# A minibinder for a DUF4867 family protein from Pediococcus acidilactici

The binder covered a largely hydrophobic surface of this DUF4867 family protein, built from β-strands and their connecting loops. Exposed strand edges offered backbone hydrogen bonds, and a few charged side chains lay around the rim. All structures and outcomes here came from computation, with nothing measured in an experiment.

Target sequence: MKSAGMLFGGMALSAGQCVGHCDAFSAIEFHQGSEVNITFSDVIMVLGKRRDLRNYEFHAVDDVQIFYIPQGTVFEMFSDTLHYSPIEVTLAGFKAVVVVLNGTNESLPSSFKTHNPMLVKKNKFQLAHATRTDKVKAGILPGVKGPLVQVRPIQD

Starting binder, 77 residues: MRAAALRALRRLGVNASALYPPDAPRRARFEIVLTDPDGDEPVTVRVDVETDERGRVTHHRVEQSGRGIRLPFYVVV

Modelled complex:
């Protein structure tokens, strides 16, 4: 078997730990093929559907549902599920294992041409909230509309 | 895991299941803050969640300040 695992029907996979801090639903994305997560901390996921994209716009409140997902959960997001980074619920940050098709998130060849303005990396289709000025300056469409959704852990 | 939360996840194209149970009760307290770029006052949703050592939710309190926004919130256990 090439470097493929058995989870995706024999396709090559990329698996990695995502450990860090994210306190805002400041972008939304999808991948062709499922993404599987295993949570090693409690997280919040803000989720939507590709069918609710209209003219490359998506509303951060009207078009989402918000989920508290405890540690020790495995979940598979289908290709048409819009998502972003897990959001932390404690100041320690979040920890998860993420599995996607191999090649996802790699830089696109400079010769690659597409008519889909959401495509930002191999197999990554993203829109940003306008408050992510770094993403907008990098050419990511500011299509996530409405308020910025943030999470602040509460300490004692 | 709560059946209603799992159904909501399924409607969004997400299959979820418990991989391992927690060994101890847990508590999470946090705020979800909605900041309108054009507005002066944020909307805040305070959340307090407790689970037992079997992963069952034993306490779930959600309190919203501010008006005009309805925020669906589900607990997955």
């Amino acid at each position: 078997m090439k470097s493929a695992g058995m989870l995706f029907g024999g396709m090559a996979l990329s698996a990695g730990q995502c450990v860090g801090h994210c306190d805002a639903f400041s972008a939304i994305e999808f991948h062709q093929g499922s993404e599987v997560n295993i949570t090693f901390s409690d997280v919040i996921m803000v989720l939507g559907k590709r069918r609710d994209l209209r003219n490359y716009e998506f509303h951060a409140v009207d078009d989402v549902q918000i989920f508290y997902i405890p540690q020790g959960t495995v979940f598979e997001m289908f290709s048409d599920t819009l998502h972003y980074s897990p959001i932390e619920v404690t100041l320690a940050g979040f920890k998860a294992v993420v599995v996607v098709l191999n090649g996802t998130n790699e830089s696109l060849p400079s010769s690659f041409k597409t008519h889909n303005p959401m495509l930002v990396k191999k197999n990554k289709f993203q829109l940003a909230h306008a408050t992510r000025t770094d993403k907008v300056k990098a050419g990511i469409l500011p299509g996530v509309k409405g308020p910025l959704v943030q999470v602040r852990p509460i300490q004692d | 895991m709560r059946a209603a939360a799992l159904r909501a996840l399924r409607r969004l194209g997400v299959n979820a299941s418990a991989l391992y149970p927690p060994d101890a009760p847990r508590r999470a307290r946090f705020e979800i803050v909605l900041t309108d770029p054009d507005g002066d006052e944020p909307v805040t949703v305070r959340v307090d969640v407790e689970t037992d050592e079997r992963g069952r939710v034993t306490h779930h309190r959600v309190e919203q300040s501010g008006r005009g926004i309805r925020l669906p919130f589900y607990v997955v256990v």

The binder's helix rested on target F67. Its strand 1 paired with target V74 and E76, strand 2 ran along target L148 to I154, and the C-terminal segment paired with target I66 and Y68. Each candidate was compared with the parent sequence, the best design up to that point. All substitutions were in the binder, and target residues are marked as such.

## The paired strands and adjoining loops

The first candidate, L12F/N15R/S17L/P72R, was predicted to bind more weakly. In the helix, F12 reached target L47 and V64 but gave up the leucine's contact with target F67. On strand 1, R15 traded contact with target F78 for a salt bridge to target E76. Although L17 and R72 added contacts, L19 lost its backbone bond to target G72. The lost aromatic contacts may have outweighed the gains, but no substitution was tested separately.

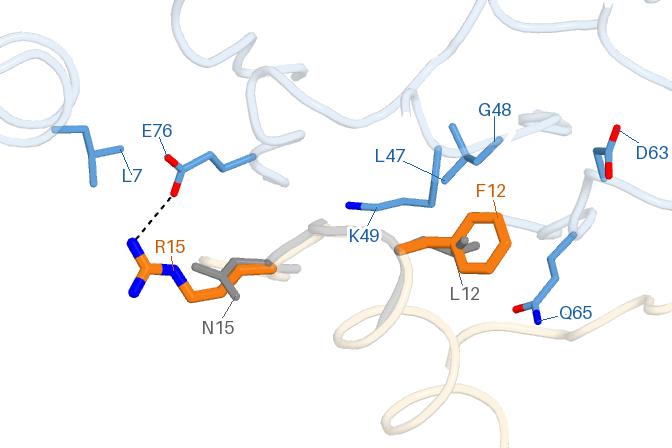
L12F and N15R near target L47, G48, K49, Q65 and E76, with old side chains gray, new ones orange and target residues blue. Throughout, dashed lines are the polar contacts of just the one model drawn; a bond that most other predictions lack is treated as absent in the text.

L34V alone left predicted affinity about the same. The shorter side chain on strand 2 stayed against target P147 and exchanged target V61 for V149, apparently one adequate hydrophobic contact for another. The starting design remained the parent sequence.

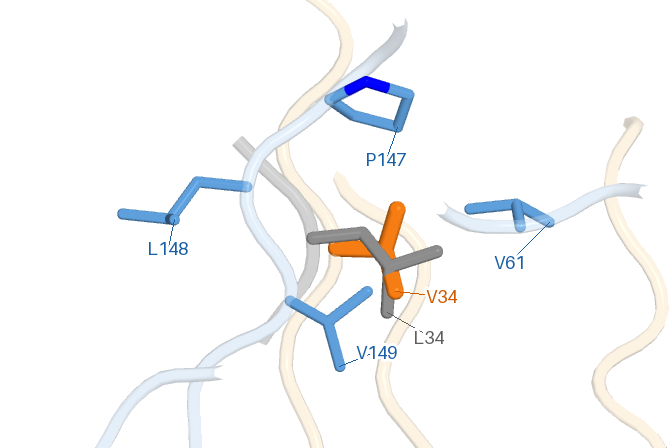
L34V among target V61, P147, L148 and V149.

Predicted affinity was lower for S17V/R26K/I32V/V45L. V17 preserved the backbone bond to target V74, K26 preserved the salt bridge to target D42, and position 45 stayed off the interface. On strand 2, however, I32 had sat against target I66, which the smaller valine only grazed. Looser packing there was a plausible cause.

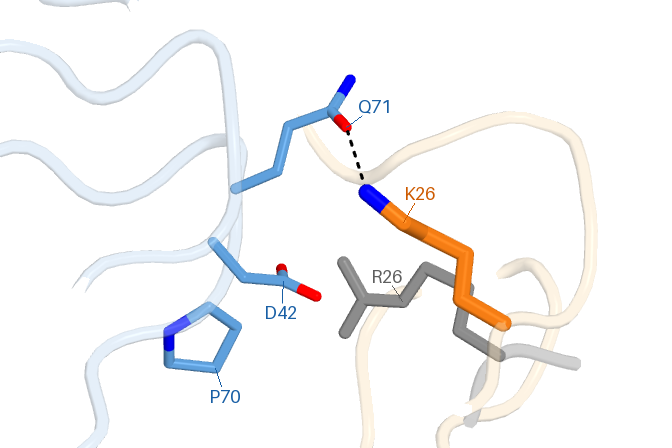
R26K beside target D42, P70 and Q71.

The combination N15L/S17E/L19G/V77A was predicted to be harmless, though without benefit, and was not kept. L15 still lay against target F78, and positions 15, 17 and 19 all retained their backbone bonds, which do not require a particular side chain. G19 lost the leucine's contact with target I38 at no evident net cost, while position 77 remained marginal.

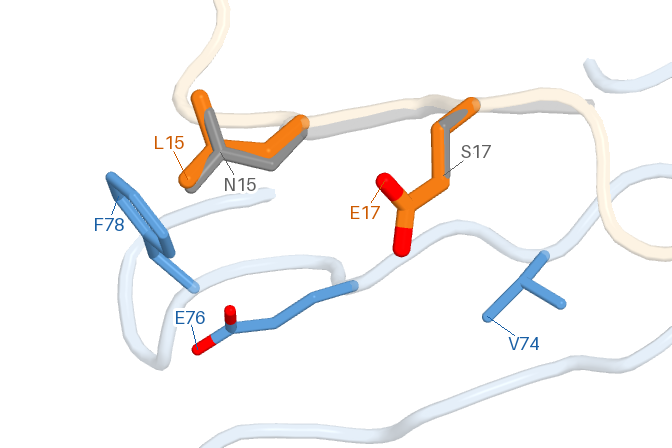
N15L and S17E alongside target V74, E76 and F78.

With S17E/Y20D/R26K/R67S, predicted affinity was far lower. D20 kept the backbone bond to target G72 but lacked the ring that had covered it, and contacts with target I38, F75 and V89 disappeared elsewhere. S17E had just been tolerated, K26 held its salt bridge, and position 67 had no lasting contact. Suspicion therefore fell on Y20D, which put a charge near a hydrophobic patch, although it was not isolated.

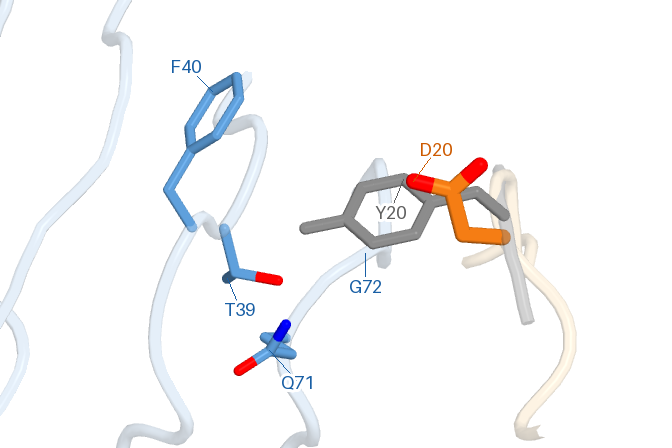
Y20D near target T39, F40, Q71 and G72.

## The rim and the hydrophobic centre

The single substitution P42L was predicted to be helpful. The proline on strand 3 had made no consistent contact, whereas leucine reached target P147. Its neighbour E41 also formed a salt bridge with target R152, and Y20 gained a hydrogen bond to target Q71. Leucine offers both a longer nonpolar side chain and a less constrained backbone, and either could have helped. This candidate became the parent sequence.

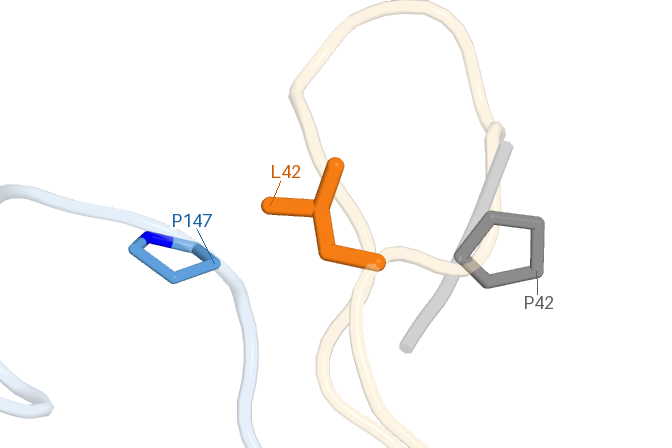
P42L next to target P147.

A16S/L19A/F30V/L34M was predicted to bind about as tightly as its parent and was set aside. V30 on strand 2 lost the phenylalanine's contacts with target I44 and Y68 but still touched target V89 and V151. S16 stayed against target F75, A19 kept its backbone bond, and M34 contacted target V61 and P147. New packing by I32 and I69 may have offset the missing ring.

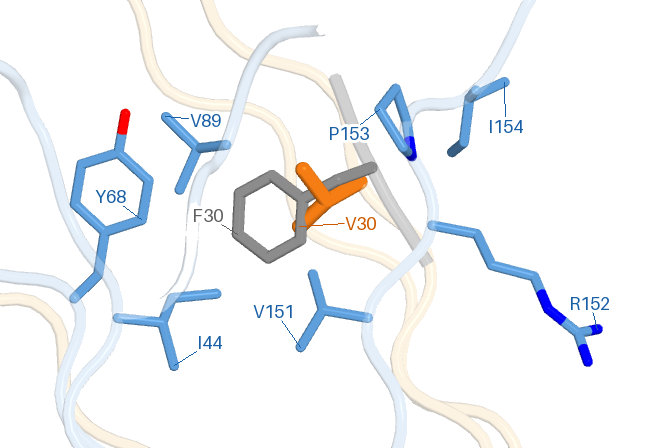
F30V among target I44, Y68, V89 and V151.

Predicted affinity was higher for N15L/P21L/P22K/A28V, and all four substitutions were carried forward. L15 kept the asparagine's contacts with target E76 and F78, and V28 touched target V89 but no longer Y68. In the loop after strand 1, L21 settled against target G72 while K22 left target Q71. Because N15L had appeared in a neutral candidate, the rearranged loop was an attractive explanation, though an unproven one.

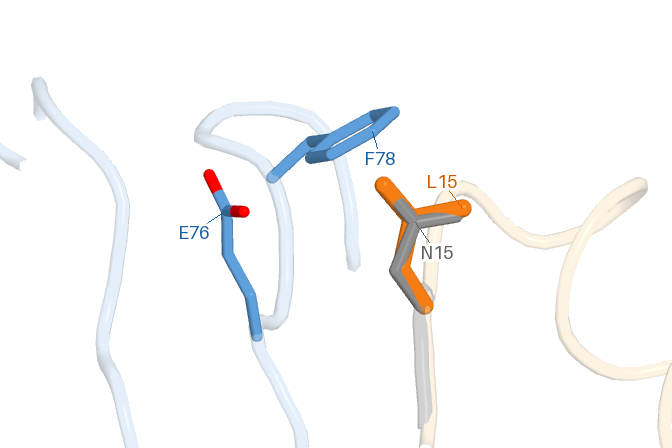
N15L beside target E76 and F78.

## The helix and the central strands

The candidate G13Y/D23I/F30L/V33E was predicted to bind much more weakly. G13, just after the helix, had made backbone hydrogen bonds to target F78 and T81. Tyrosine lost these and lay instead against target I38, F40 and G72, as the pose shifted and the helix left target F67. I23 lost the aspartate's hydrogen bond to target Q71, L30 lost target I44, and E33 gained a salt bridge to target R152. Glycine permits turns that other residues resist, so its replacement was the likeliest source of the disruption.

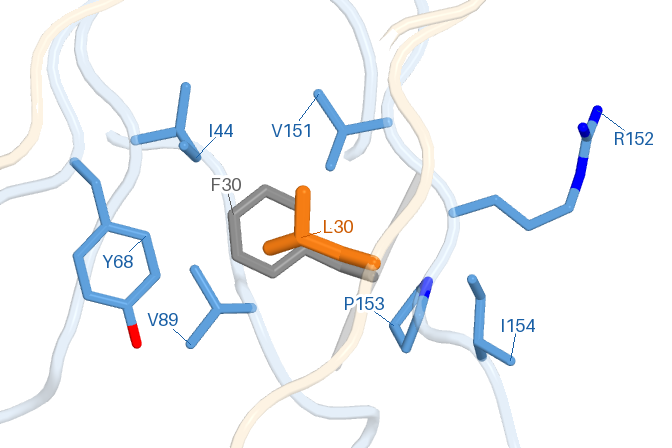
F30L with target I44, Y68, V89 and V151.

R26K/F30L/Y74F/V75I made little difference to predicted affinity and was not adopted. L30 again lost target I44, suggesting that this loss alone had not caused the preceding drop. K26 maintained its salt bridge. On strand 5, F74 lay against target Q65 and F67 as tyrosine had, and I75 still met target Y68, so the tyrosine hydroxyl seemed dispensable.

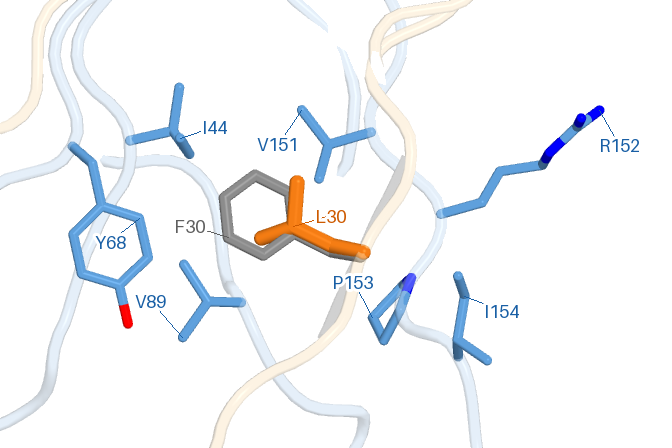
F30L amid target I44, Y68, V89, V151 and P153.

A8Y/L9N/L15K/R26K was predicted to be harmful. A8 and L9 had both rested on target F67, but the bulky Y8 found no stable partner and the polar N9 only brushed the ring. K15 and K26 preserved their predecessors' contacts, while V14 came away from target F75 and M77. A poorer fit between helix and hydrophobic patch probably contributed.

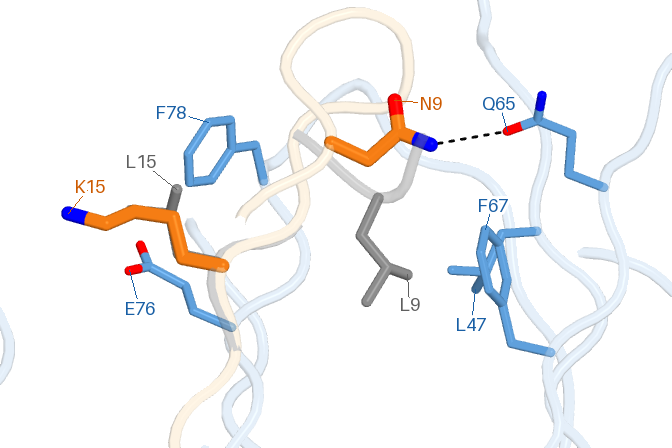
L15K and L9N near target Q65, F67, E76 and F78.

Weaker binding was predicted for S17N/V33F/E41R/V76K. E41 had formed a salt bridge with target R152, and arginine placed a like charge there, presumably turning attraction into repulsion. F33 shifted its side-chain contact from target R152 to Q150 and V151. K76 retained target I69 but lost the valine's packing against target F67, Y68 and P70, while N17 kept its backbone bond. Several of these changes could have shared the cost.

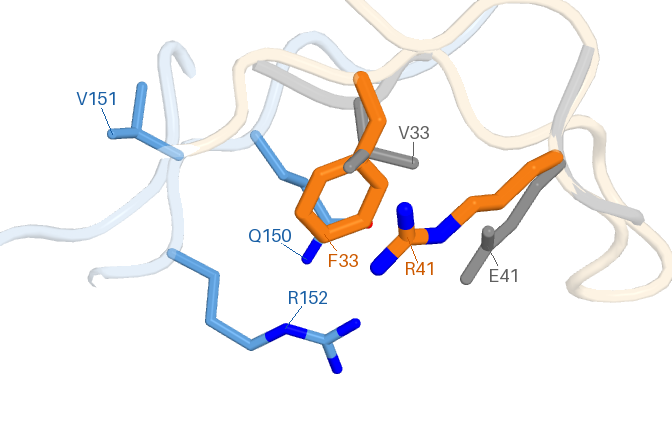
V33F and E41R beside target Q150, V151 and R152.

## The strand edges

On its own, T35I was predicted to be neutral, and the parent sequence stood. The backbone bond from strand 2 to target L148 persisted, while a hydrogen bond to target Q150 gave way to nonpolar contact with the same residue, evidently an even exchange.

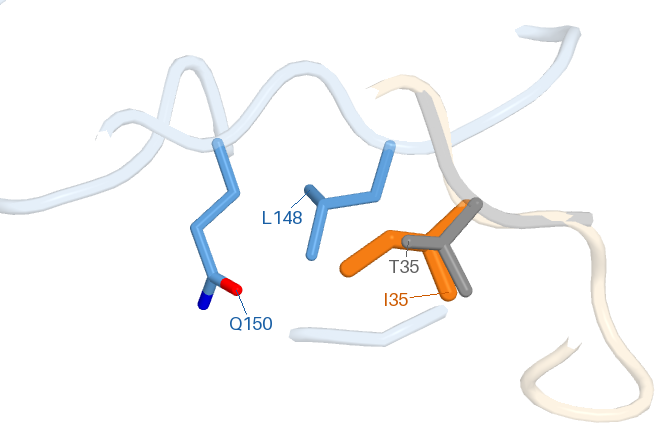
T35I next to target L148 and Q150.

For A16L/R29Y/Y74E/V75T, predicted affinity was lower. L16 contacted target T73 in place of F75, and Y29 lost the arginine's salt bridge to target D156, although R27 supplied another. E74 and T75 kept their partners but presented polar groups to target F67 and Y68. Since phenylalanine and isoleucine had been tolerated at these positions, the loss of hydrophobic character may have mattered.

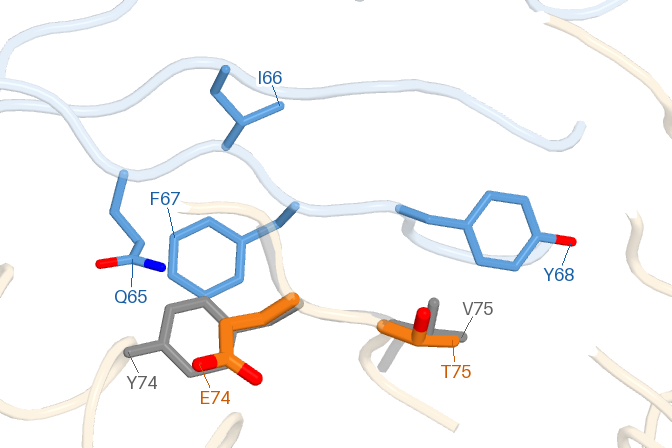
Y74E and V75T along target Q65, I66, F67 and Y68.

D23V/R26K/L34V/T35I was predicted to bind more tightly and became the parent sequence. In the loop, V23 replaced a hydrogen bond to target Q71 with nonpolar contact, and R56 gained hydrogen bonds to the backbone of target Q71 and G72. K26 still paired with target D42, V34 kept only target P147, and I35 lay against target Q150. L34V and T35I had each been neutral alone, and R26K had accompanied varied outcomes, so D23V or the combination may have been responsible.

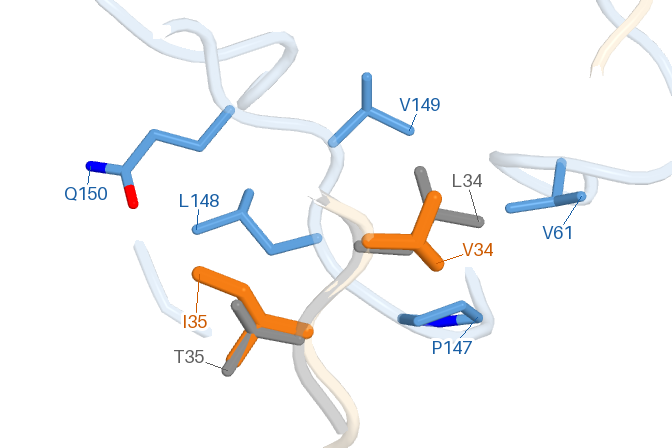
L34V and T35I near target V61, P147, L148 and Q150.

L15I was predicted to be harmless but brought no gain, so leucine stayed. Isoleucine made the same backbone bond to target E76 and the same contact with target F78, consistent with a site that accepted either nonpolar shape.

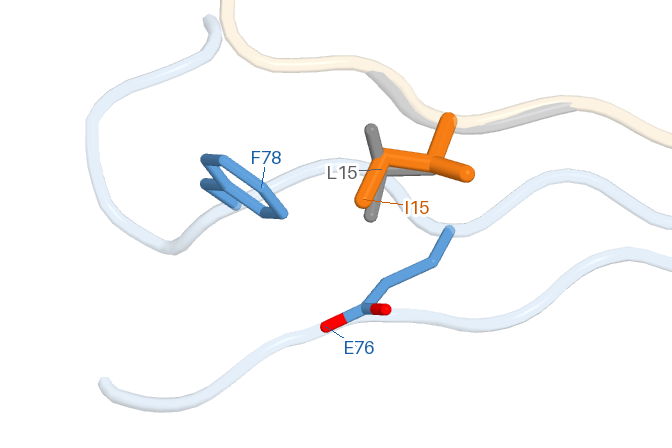
L15I alongside target E76 and F78.

## The assembled interface

The best design carried N15L/P21L/P22K/D23V/R26K/A28V/L34V/T35I/P42L. Its interface was modelled with confidence, and its predicted affinity was far higher than that of the starting binder.

Final sequence: MRAAALRALRRLGVLASALYLKVAPKRVRFEIVVIDPDGDELVTVRVDVETDERGRVTHHRVEQSGRGIRLPFYVVV

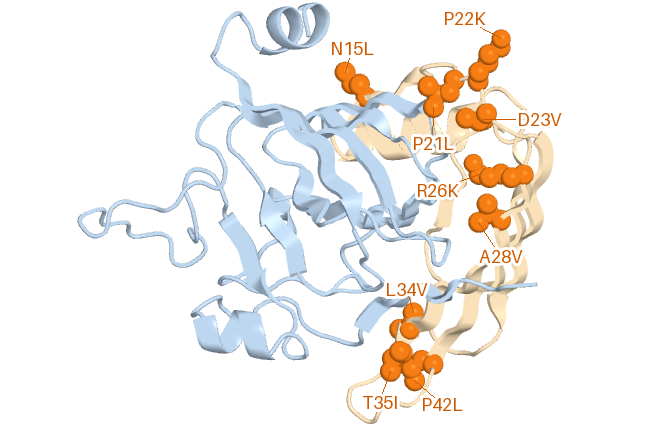
The whole final complex, with the target pale blue, the binder pale orange and side chains that differ from the start as orange spheres.

The predictions favored a binder whose backbone paired with three target segments: G72 to F78, L148 to I154, and I66 to Y68. Around this framework they favored small A8 and nonpolar L9 and L12 over target F67, glycine at position 13, and leucine or isoleucine at position 15 against target F78. Hydrophobic side chains suited binder positions 30, 32 and 74 to 76, with some freedom of size at 30 and at the nearby 34.

At the rim, the predictions favored a positive charge at binder position 26 for target D42, glutamate at 41 for target R152, and nonpolar residues at 21 and 23 beside target Q71 and G72. Leucine at 42 was the only substitution predicted to help by itself, although its contact with target P147 did not persist in the final model.

The changes to avoid, all inferred from combined substitutions, were bulk at binder position 13, aspartate at 20, a shorter side chain at 32, a positive charge facing target R152, and polar groups against target F67 and Y68. Added salt bridges did not rescue predicted affinity when the hydrophobic contacts or backbone pairing were disturbed.